The target was a DUF1573 domain-containing protein from Desulfobacterales: MSTSGYGGHSVRKIMKVHTNDPAQSLIRIELIGQVKTFVRLSPGHIELSGKAGQKITSTMTITPVDQEIDFKITQSTARDKQNIRFEIKRNDQDAGSPFYELIVENIKNDPGIYADLITIWTDTSRKIPIRVFGNITQ

The starting binder was a nanobody, numbered sequentially along its chain: EVQLVESGGGLVQAGGSLGLSCSASGLTLSNNANGWYRQAPGKQREFVARIYESGNIFYADTVKGRFTISRDNAKNTVYLQMNSLKPEDTAVYYCSSRVGLDEPYWGQGTLVTVSS

Folding the sequences together gives this model.
């Protein structure tokens, strides 16, 4: 499986500058920059799709982008908590550097769609927001 | 009933190659984290390779570059291709499969013996 598409990406920001020029009272300035992430997520978000009543789960790996990065997860919460449960496990022996597994399970019993946000806090004052999408069918 | 059945073990000379298979029934491997572990006599079971639901793959450092894990979703089977085998690779190899937060399922194991 490819892990491409994680780490390092471009960010666009628009800055609005007000001037006293009547022909250009508002100037848009577009800033393009590269954001260096400290973790690689695989996959980049959680999708939970399946039929109601089936066990529907997904596992995301959270890996430091650099072998010298070491952090510990101190807290994690889901915003809504209505449709998922989850657990984070540290794996510190298998691949040379520690990484984490985020395991998410659907708990919605009826068909429907939902979204949630898992926020993971670390001991480096950084946090990792992880989007979760559910699509439960009949 | 869930079953994981390993096959492909045997005797091979150092430097040789061997391919292992793990066929599953009663569960769908593409939805699971699937792995290979091994246990040499008198030693603790150790991790060899894992493929996650997303297709992300991890290897133990001792096998990296020599072993390849793969999955065939249509056949509901996980493979371990072992190249450049060494006597220290001698072990019983076990397939595992984990569904979400449940305890993993384990196969019965297949013996690989690498002679010098």
């Amino acid at each position: 499986m490819s892990t491409s598409g994680y780490g390092g990406h471009s960010v666009r920001k628009i800055m609005k500058v007000h001037t006293n020029d009547p022909a250009q009272s508002l100037i848009r300035i577009e800033l393009i920059g590269q954001v260096k992430t400290f973790v690689r997520l695989s996959p980049g978000h959680i999708e939970l799709s399946g039929k109601a009543g089936q066990k529907i789960t997904s596992t995301m790996t959270i890996t430091p982008v650099d072998q010298e990065i070491d952090f510990k997860i101190t807290q994690s919460t889901a915003r809504d908590k209505q449709n998922i449960r989850f657990e984070i496990k540290r794996n510190d022996q298998d691949a040379g550097s520690p990484f984490y597994e985020l395991i998410v399970e659907n708990i919605k019993n009826d068909p429907g769609i939902y979204a949630d946000l898992i926020t993971i806090w670390t001991d480096t004052s950084r946090k990792i927001p992880i989007r979760v999408f559910g699509n439960i069918t009949q | 009933e869930v079953q994981l059945v390993e096959s492909g073990g045997g005797l091979v000379q150092a430097g040789g190659s061997l391919g292992l298979s793990c066929s599953a029934s009663g569960l769908t491997l593409s939805n699971n984290a699937n792995g290979w572990y091994r246990q040499a006599p008198g030693k603790q079971r150790e991790f060899v390779a894992r493929i996650y639901e997303s297709g992300n793959i991890f290897y133990a450092d001792t096998v990296k570059g020599r072993f390849t894990i793969s999955r065939d979703n249509a056949k509901n089977t996980v493979y371990l291709q072992m190249n450049s085998l060494k006597p220290e690779d001698t072990a019983v190899y076990y397939c595992s499969s984990r569904v979400g937060l449940d305890e993993p399922y384990w196969g019965q194991g297949t013996l690989v013996t690498v002679s010098s």

Every structure and binding outcome here was computed, with none measured in the lab.

## Mutant 1: N31I/L101I/E103K

The binder's N31 grazed target T57, its L101 sat against target E87, I103 and E105, and its E103 had no steady partner. After these mutations, predicted affinity fell far below that of the starting binder, which remained the working design.

I101 kept leucine's contacts and added target R85, while the binder's N56 stopped packing against target S42. Such small changes did not explain the drop.

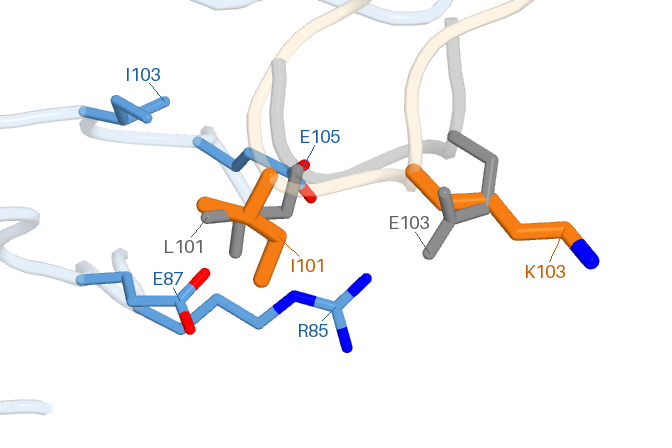
L101I/E103K, with old side chains gray, new ones orange, and target R85, E87, I103 and E105 blue. Only one of the repeated predictions is pictured each time, with dashes for its possible hydrogen bonds; the text follows the consensus of the predictions, so the two can differ.

## Mutant 2: R98K/G100W

In the binder's CDR3 loop, R98 formed a salt bridge with target E101, and G100 skimmed target T57, I103 and E105. With both mutations present, the modelled hold loosened drastically.

No reliable pose emerged. Lysine may not have reproduced arginine's reach, or tryptophan may have been too bulky so near the target.

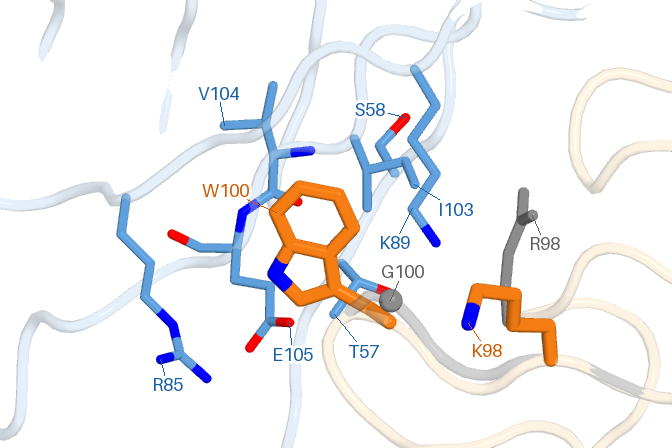
R98K/G100W laid onto the earlier pose, with target T57, K89, I103 and E105.

## Mutant 3: Y52P/V99A

Y52, in the binder's CDR2, lay across target T59, T61 and E101, hydrogen bonding to the last. Binder V99 touched target K55. The affinity prediction was a steep decline from the working design.

The binder could not be placed confidently. Proline removed both ring and hydroxyl and may have distorted the loop, though the smaller A99 could also have contributed.

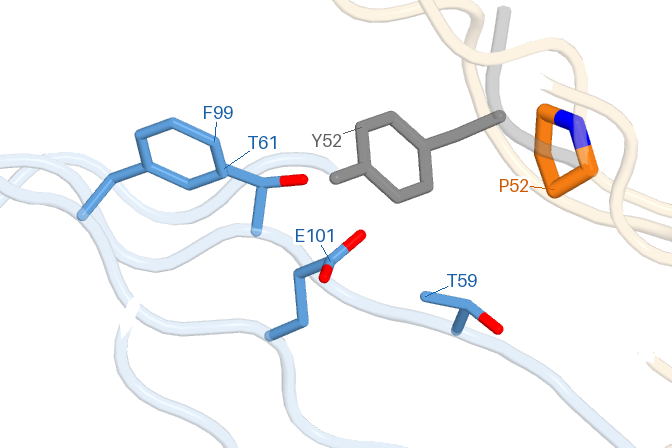
Y52P with target T59, T61, F99 and E101.

## Mutant 4: E53S/S54D

The binder's E53 hydrogen bonded to target T59, and its S54 rested on target P43. Predicted affinity for this mutant went down sharply.

Its pose was uncertain. Serine was perhaps too short to replace glutamate, and a charged aspartate may have suited the nonpolar proline poorly.

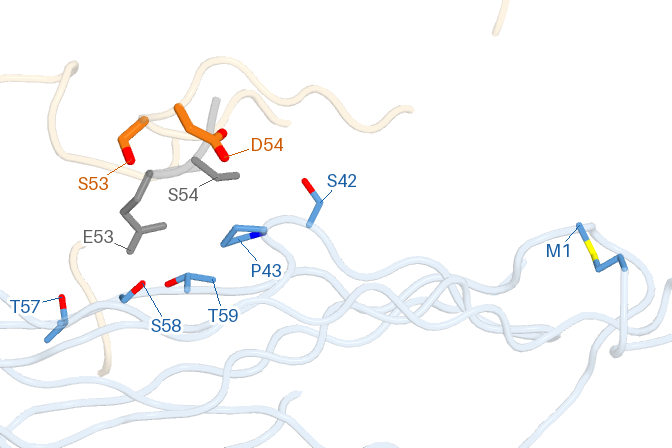
E53S/S54D with target S42, P43, T57 and T59.

## Mutant 5: E53H/V99K

Here the binder gave up E53, bonded to target T59, and V99, beside target K55. After the swap, it showed a loss in predicted affinity.

The pose changed: H53 hydrogen bonded to target D70 and F71, while K99 met target D123 and T124. Repulsion between the new lysine and target K55 may have disfavored the original site.

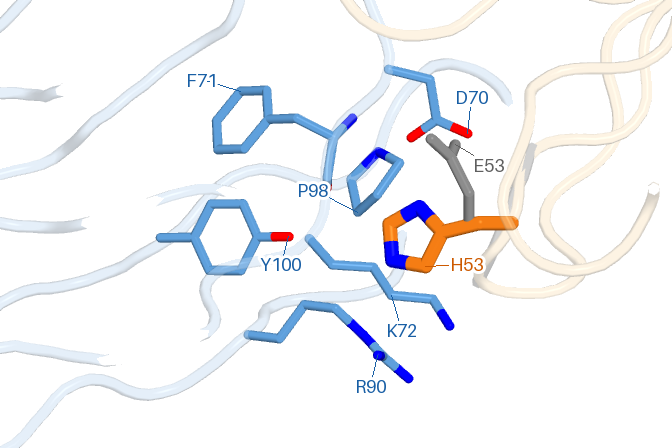
E53H with target D70, F71 and K72, the old binder laid onto the new pose.

## Mutant 6: S54F/G100K

Two small binder residues were enlarged: S54, against target P43, and G100, just reaching target T57, I103 and E105. With these in place, the computed grip weakened greatly.

No dependable pose was found. Crowding at either position was a plausible cause.

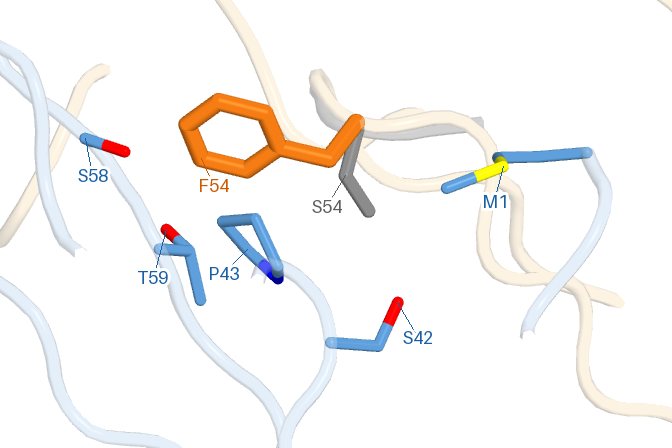
S54F laid onto the earlier pose, with target S42, P43, S58 and T59.

## Mutant 7: F58V/L101I/E103K

Binder F58 touched target T61, A95 and F99, binder L101 touched target E87, I103 and E105, and binder E103 had no steady contact. The affinity prediction was an improvement, making this the working design.

V58 kept target F99, and I101 kept target E87 and I103. The binder's R50 gained a salt bridge to target E101, and its E53 a hydrogen bond to target T57. Since mutant 1 shared L101I/E103K, the contrast pointed to F58V helping, N31I hurting, or both. Valine perhaps let CDR2 settle closer.

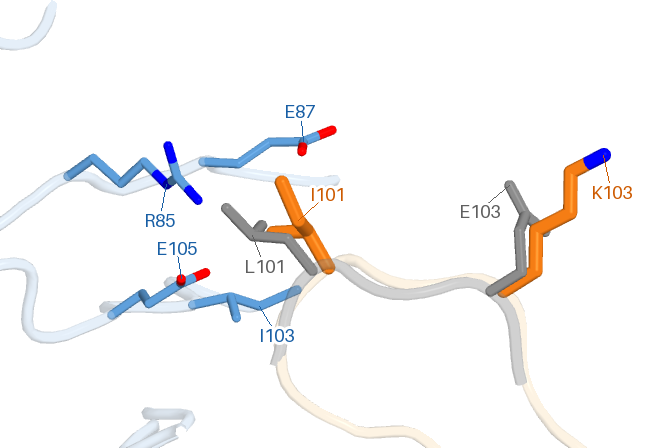
L101I/E103K with target R85, E87, I103 and E105.

## Mutant 8: G55S/V99H

The binder's G55 had no lasting contact, and its V99 leaned on target K55. Predicted affinity went up, and both mutations were carried forward.

S55 stayed out of contact, while H99 added backbone-mediated hydrogen bonds with target K55. Binder N56 picked up target P43 and the backbone of target T59. Better anchoring of either loop could have explained the gain.

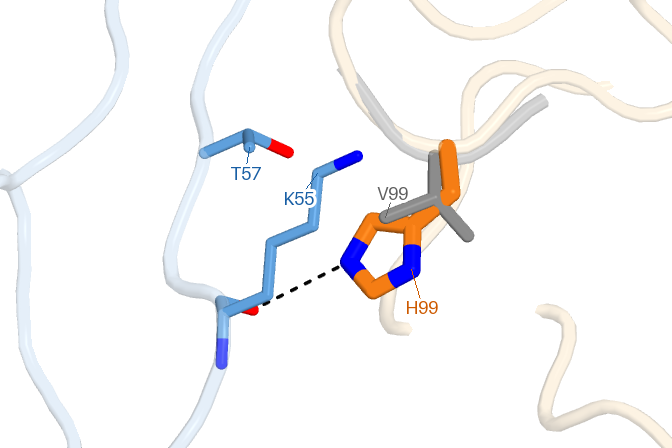
V99H with target K55 and T57.

## Mutant 9: S54H/G100H

Binder S54 now only brushed target S58, as binder G100 did target T57 and I103. After both became histidine, predicted affinity suffered a large loss.

The complex had no trustworthy pose. As in mutant 6, light contact apparently did not mean spare room.

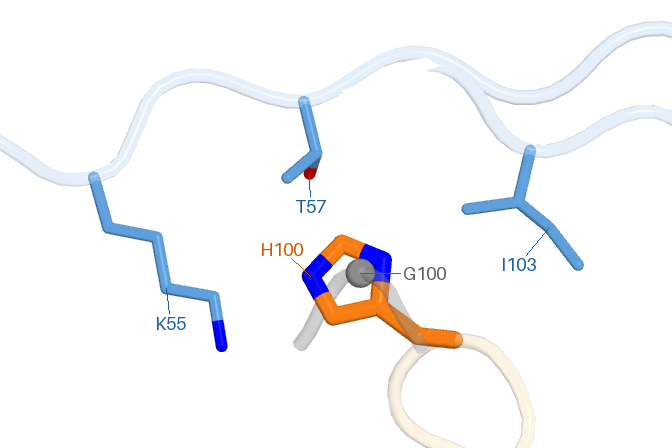
G100H with target K55, T57 and I103.

## Mutant 10: R50V/Y52E

The binder's R50 and Y52 both engaged target E101, by salt bridge and hydrogen bond respectively. With both replaced, the modelled hold loosened severely.

The binder adopted another pose, where neither new residue made steady contact. Glutamate in place of tyrosine would probably have repelled target E101 at the original site.

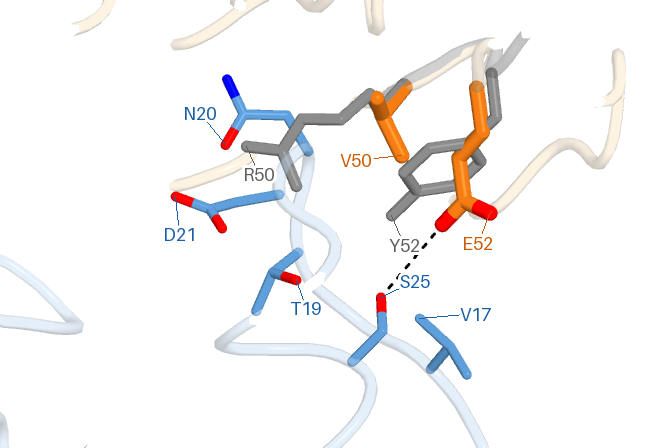
R50V/Y52E with target V17, T19, N20 and D21, the old binder laid onto the new pose.

## Mutant 11: N56Y/R98T

Binder N56 hydrogen bonded to the target backbone at S42 and T59, while binder R98 paired with target E101. The affinity forecast was a major decline.

No convincing pose formed. Tyrosine likely could not mimic asparagine's compact amide, and threonine offered no charge for the salt bridge.

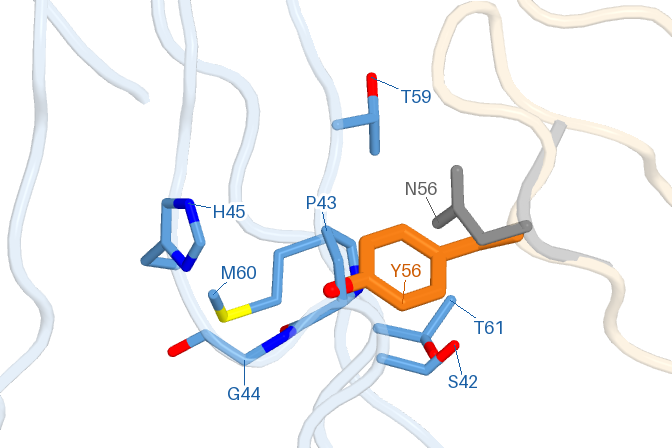
N56Y laid onto the earlier pose, with target S42, P43, T59 and T61.

## Mutant 12: Y52H/I101V/D102W

The binder's Y52 covered target T59, T61 and E101, its I101 met target E87 and I103, and its D102 formed a salt bridge with target K55. Predicted affinity plunged.

The pose was unresolved. Reduced packing, the lost charge or tryptophan's bulk could each have been responsible.

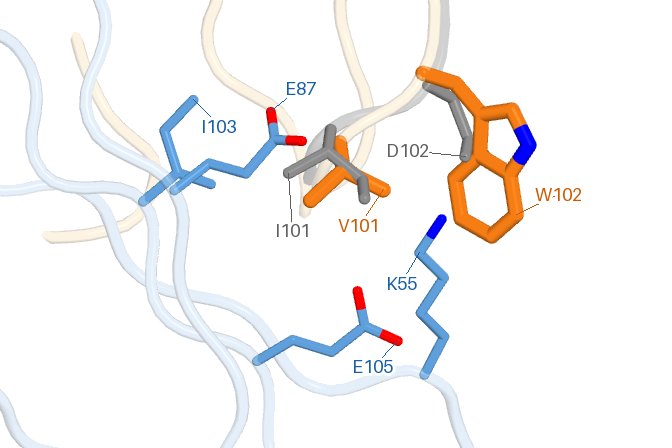
I101V/D102W laid onto the earlier pose, with target K55, E87, I103 and E105.

## Mutant 13: N56H/R98N

This pair again replaced binder N56, bonded to target S42 and T59, and binder R98, the partner of target E101. Afterward, computed affinity was far lower.

Placement was again unreliable, suggesting that at least one of the original side chains was important.

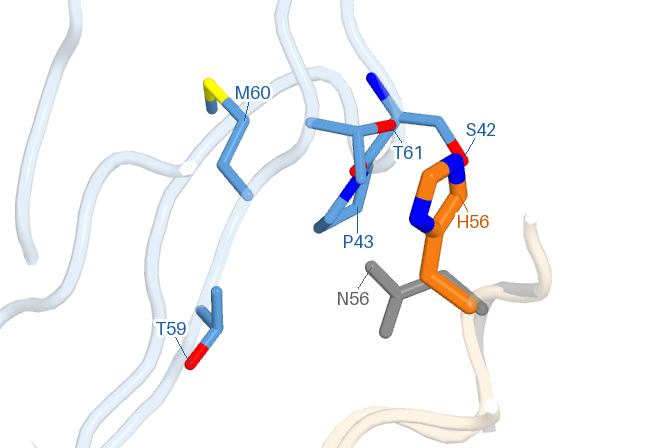
N56H laid onto the earlier pose, with target S42, P43, T59 and T61.

## Mutant 14: R50N/Y52H

Binder R50 and Y52, both partners of target E101, became smaller polar residues. With this pair present, the predicted hold slackened greatly.

No clear pose resulted. Histidine may have been too short to reproduce tyrosine's hydrogen bond, though arginine's loss confounded that reading.

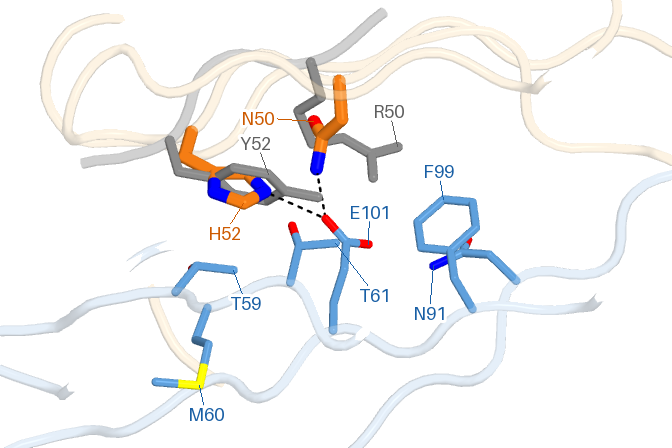
R50N/Y52H with target T59, T61, F99 and E101.

## Mutant 15: R50T/S54A

The binder's R50 bridged to target E101, and its S54 grazed target S58. The affinity prediction was an improvement, and this became the working design.

Neither new residue made steady contact, but binder H99 reached target T57, and binder I101 gained packing and a backbone hydrogen bond with target E105. Smaller CDR2 side chains may have let CDR3 seat better. R50 was dispensable here, which cast suspicion on the loss of Y52 in mutants 10 and 14.

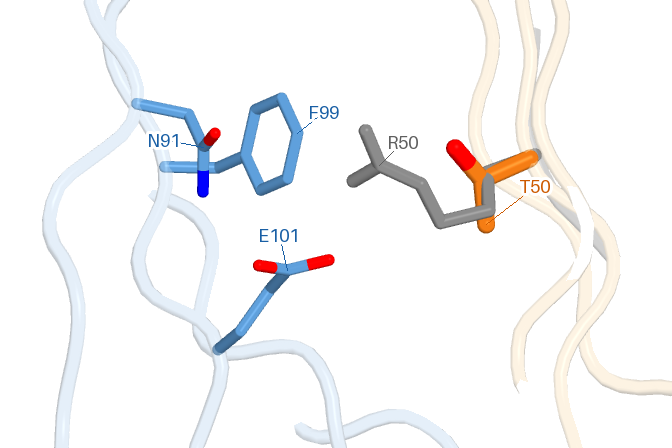
R50T with target N91, F99 and E101.

## Mutant 16: V58K/I101L

Binder V58 touched target T61 and F99, and binder I101 touched target F86, E87, I103 and E105. Predicted affinity stayed about the same, so the working design was unchanged.

K58 kept valine's contacts and hydrogen bonded to target T63, while L101 traded target F86 for R85. Binder R98 exchanged its salt bridge for a hydrogen bond to target T59. Gains and losses seemingly cancelled.

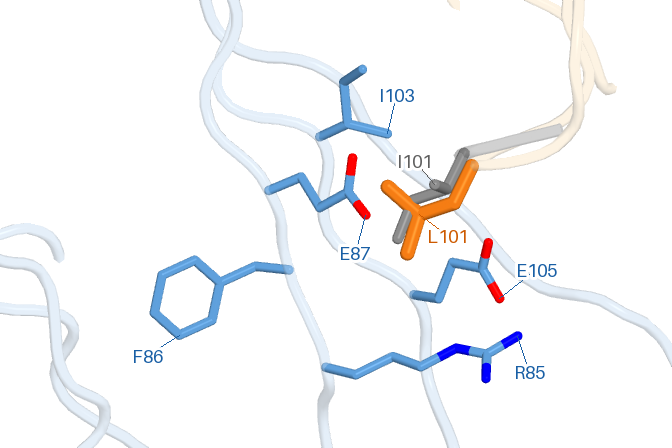
I101L with target R85, F86, E87, I103 and E105.

## Mutant 17: V58R/H99V

The binder's V58 sat on target T61 and F99, and its H99 bonded to target K55 and touched target T57. After these mutations, modelled affinity dropped steeply.

The pose shifted. R58 hydrogen bonded to target T63, and V99 kept histidine's packing without its hydrogen bonds. Binder F47 lost target F99, and binder E53 its bond to target T57. Earlier working designs had tolerated V99, so the bulky arginine may have shared the blame.

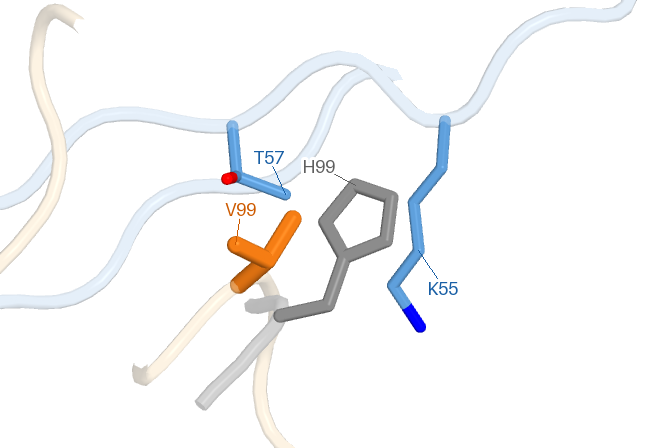
H99V with target K55 and T57.

## Mutant 18: Y52T/E53L

Binder Y52 spanned target T59, T61 and E101, while binder E53 hydrogen bonded to target T57 and T59. Predicted affinity went down by a wide margin.

No pose could be trusted. Threonine probably could not cover tyrosine's footprint, and leucine's side chain could make no hydrogen bonds.

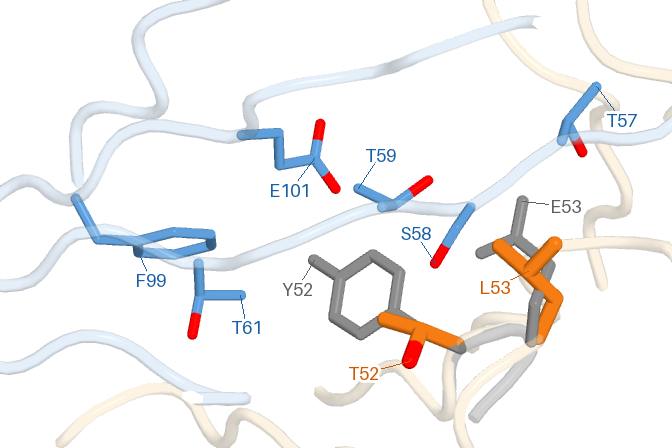
Y52T/E53L laid onto the earlier pose, with target T57, T59, T61 and E101.

## What the predictions favored

The best design was mutant 15, carrying R50T/S54A/G55S/F58V/V99H/L101I/E103K, with a confidently modelled interface and far better predicted binding than the start: EVQLVESGGGLVQAGGSLGLSCSASGLTLSNNANGWYRQAPGKQREFVATIYEASNIVYADTVKGRFTISRDNAKNTVYLQMNSLKPEDTAVYYCSSRHGIDKPYWGQGTLVTVSS

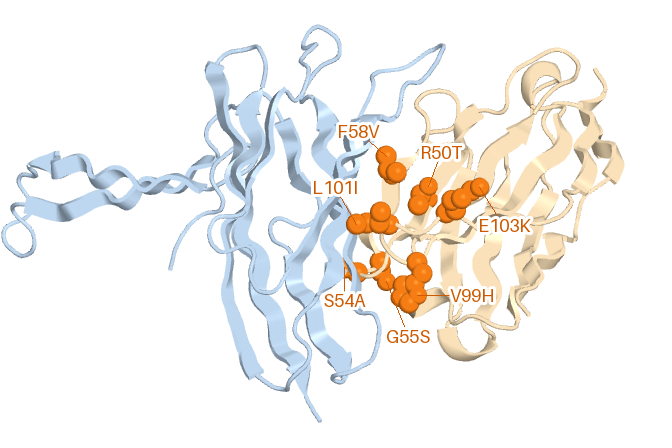
The final complex, with the target pale blue, the binder pale orange and mutated side chains as orange spheres.

The predictions favored a binder that met the target's polar strands with hydrogen bonds and matched charges. In CDR2, that meant tyrosine at 52 over target T59, T61 and E101, glutamate at 53 for target T57 and T59, and asparagine at 56 for the target backbone. In CDR3, it meant arginine at 98 for target E101, plus histidine at 99 and aspartate at 102 for target K55. Packing came from isoleucine or leucine at 101 against target I103, and from the binder's F47 and V58 against target F99.

They disfavored replacing the binder's Y52, E53, N56 or R98, putting bulky residues at 54 or in place of G100, and adding like charges opposite target K55 or E101. Because mutations always came in groups, these preferences remained inferences about individual positions.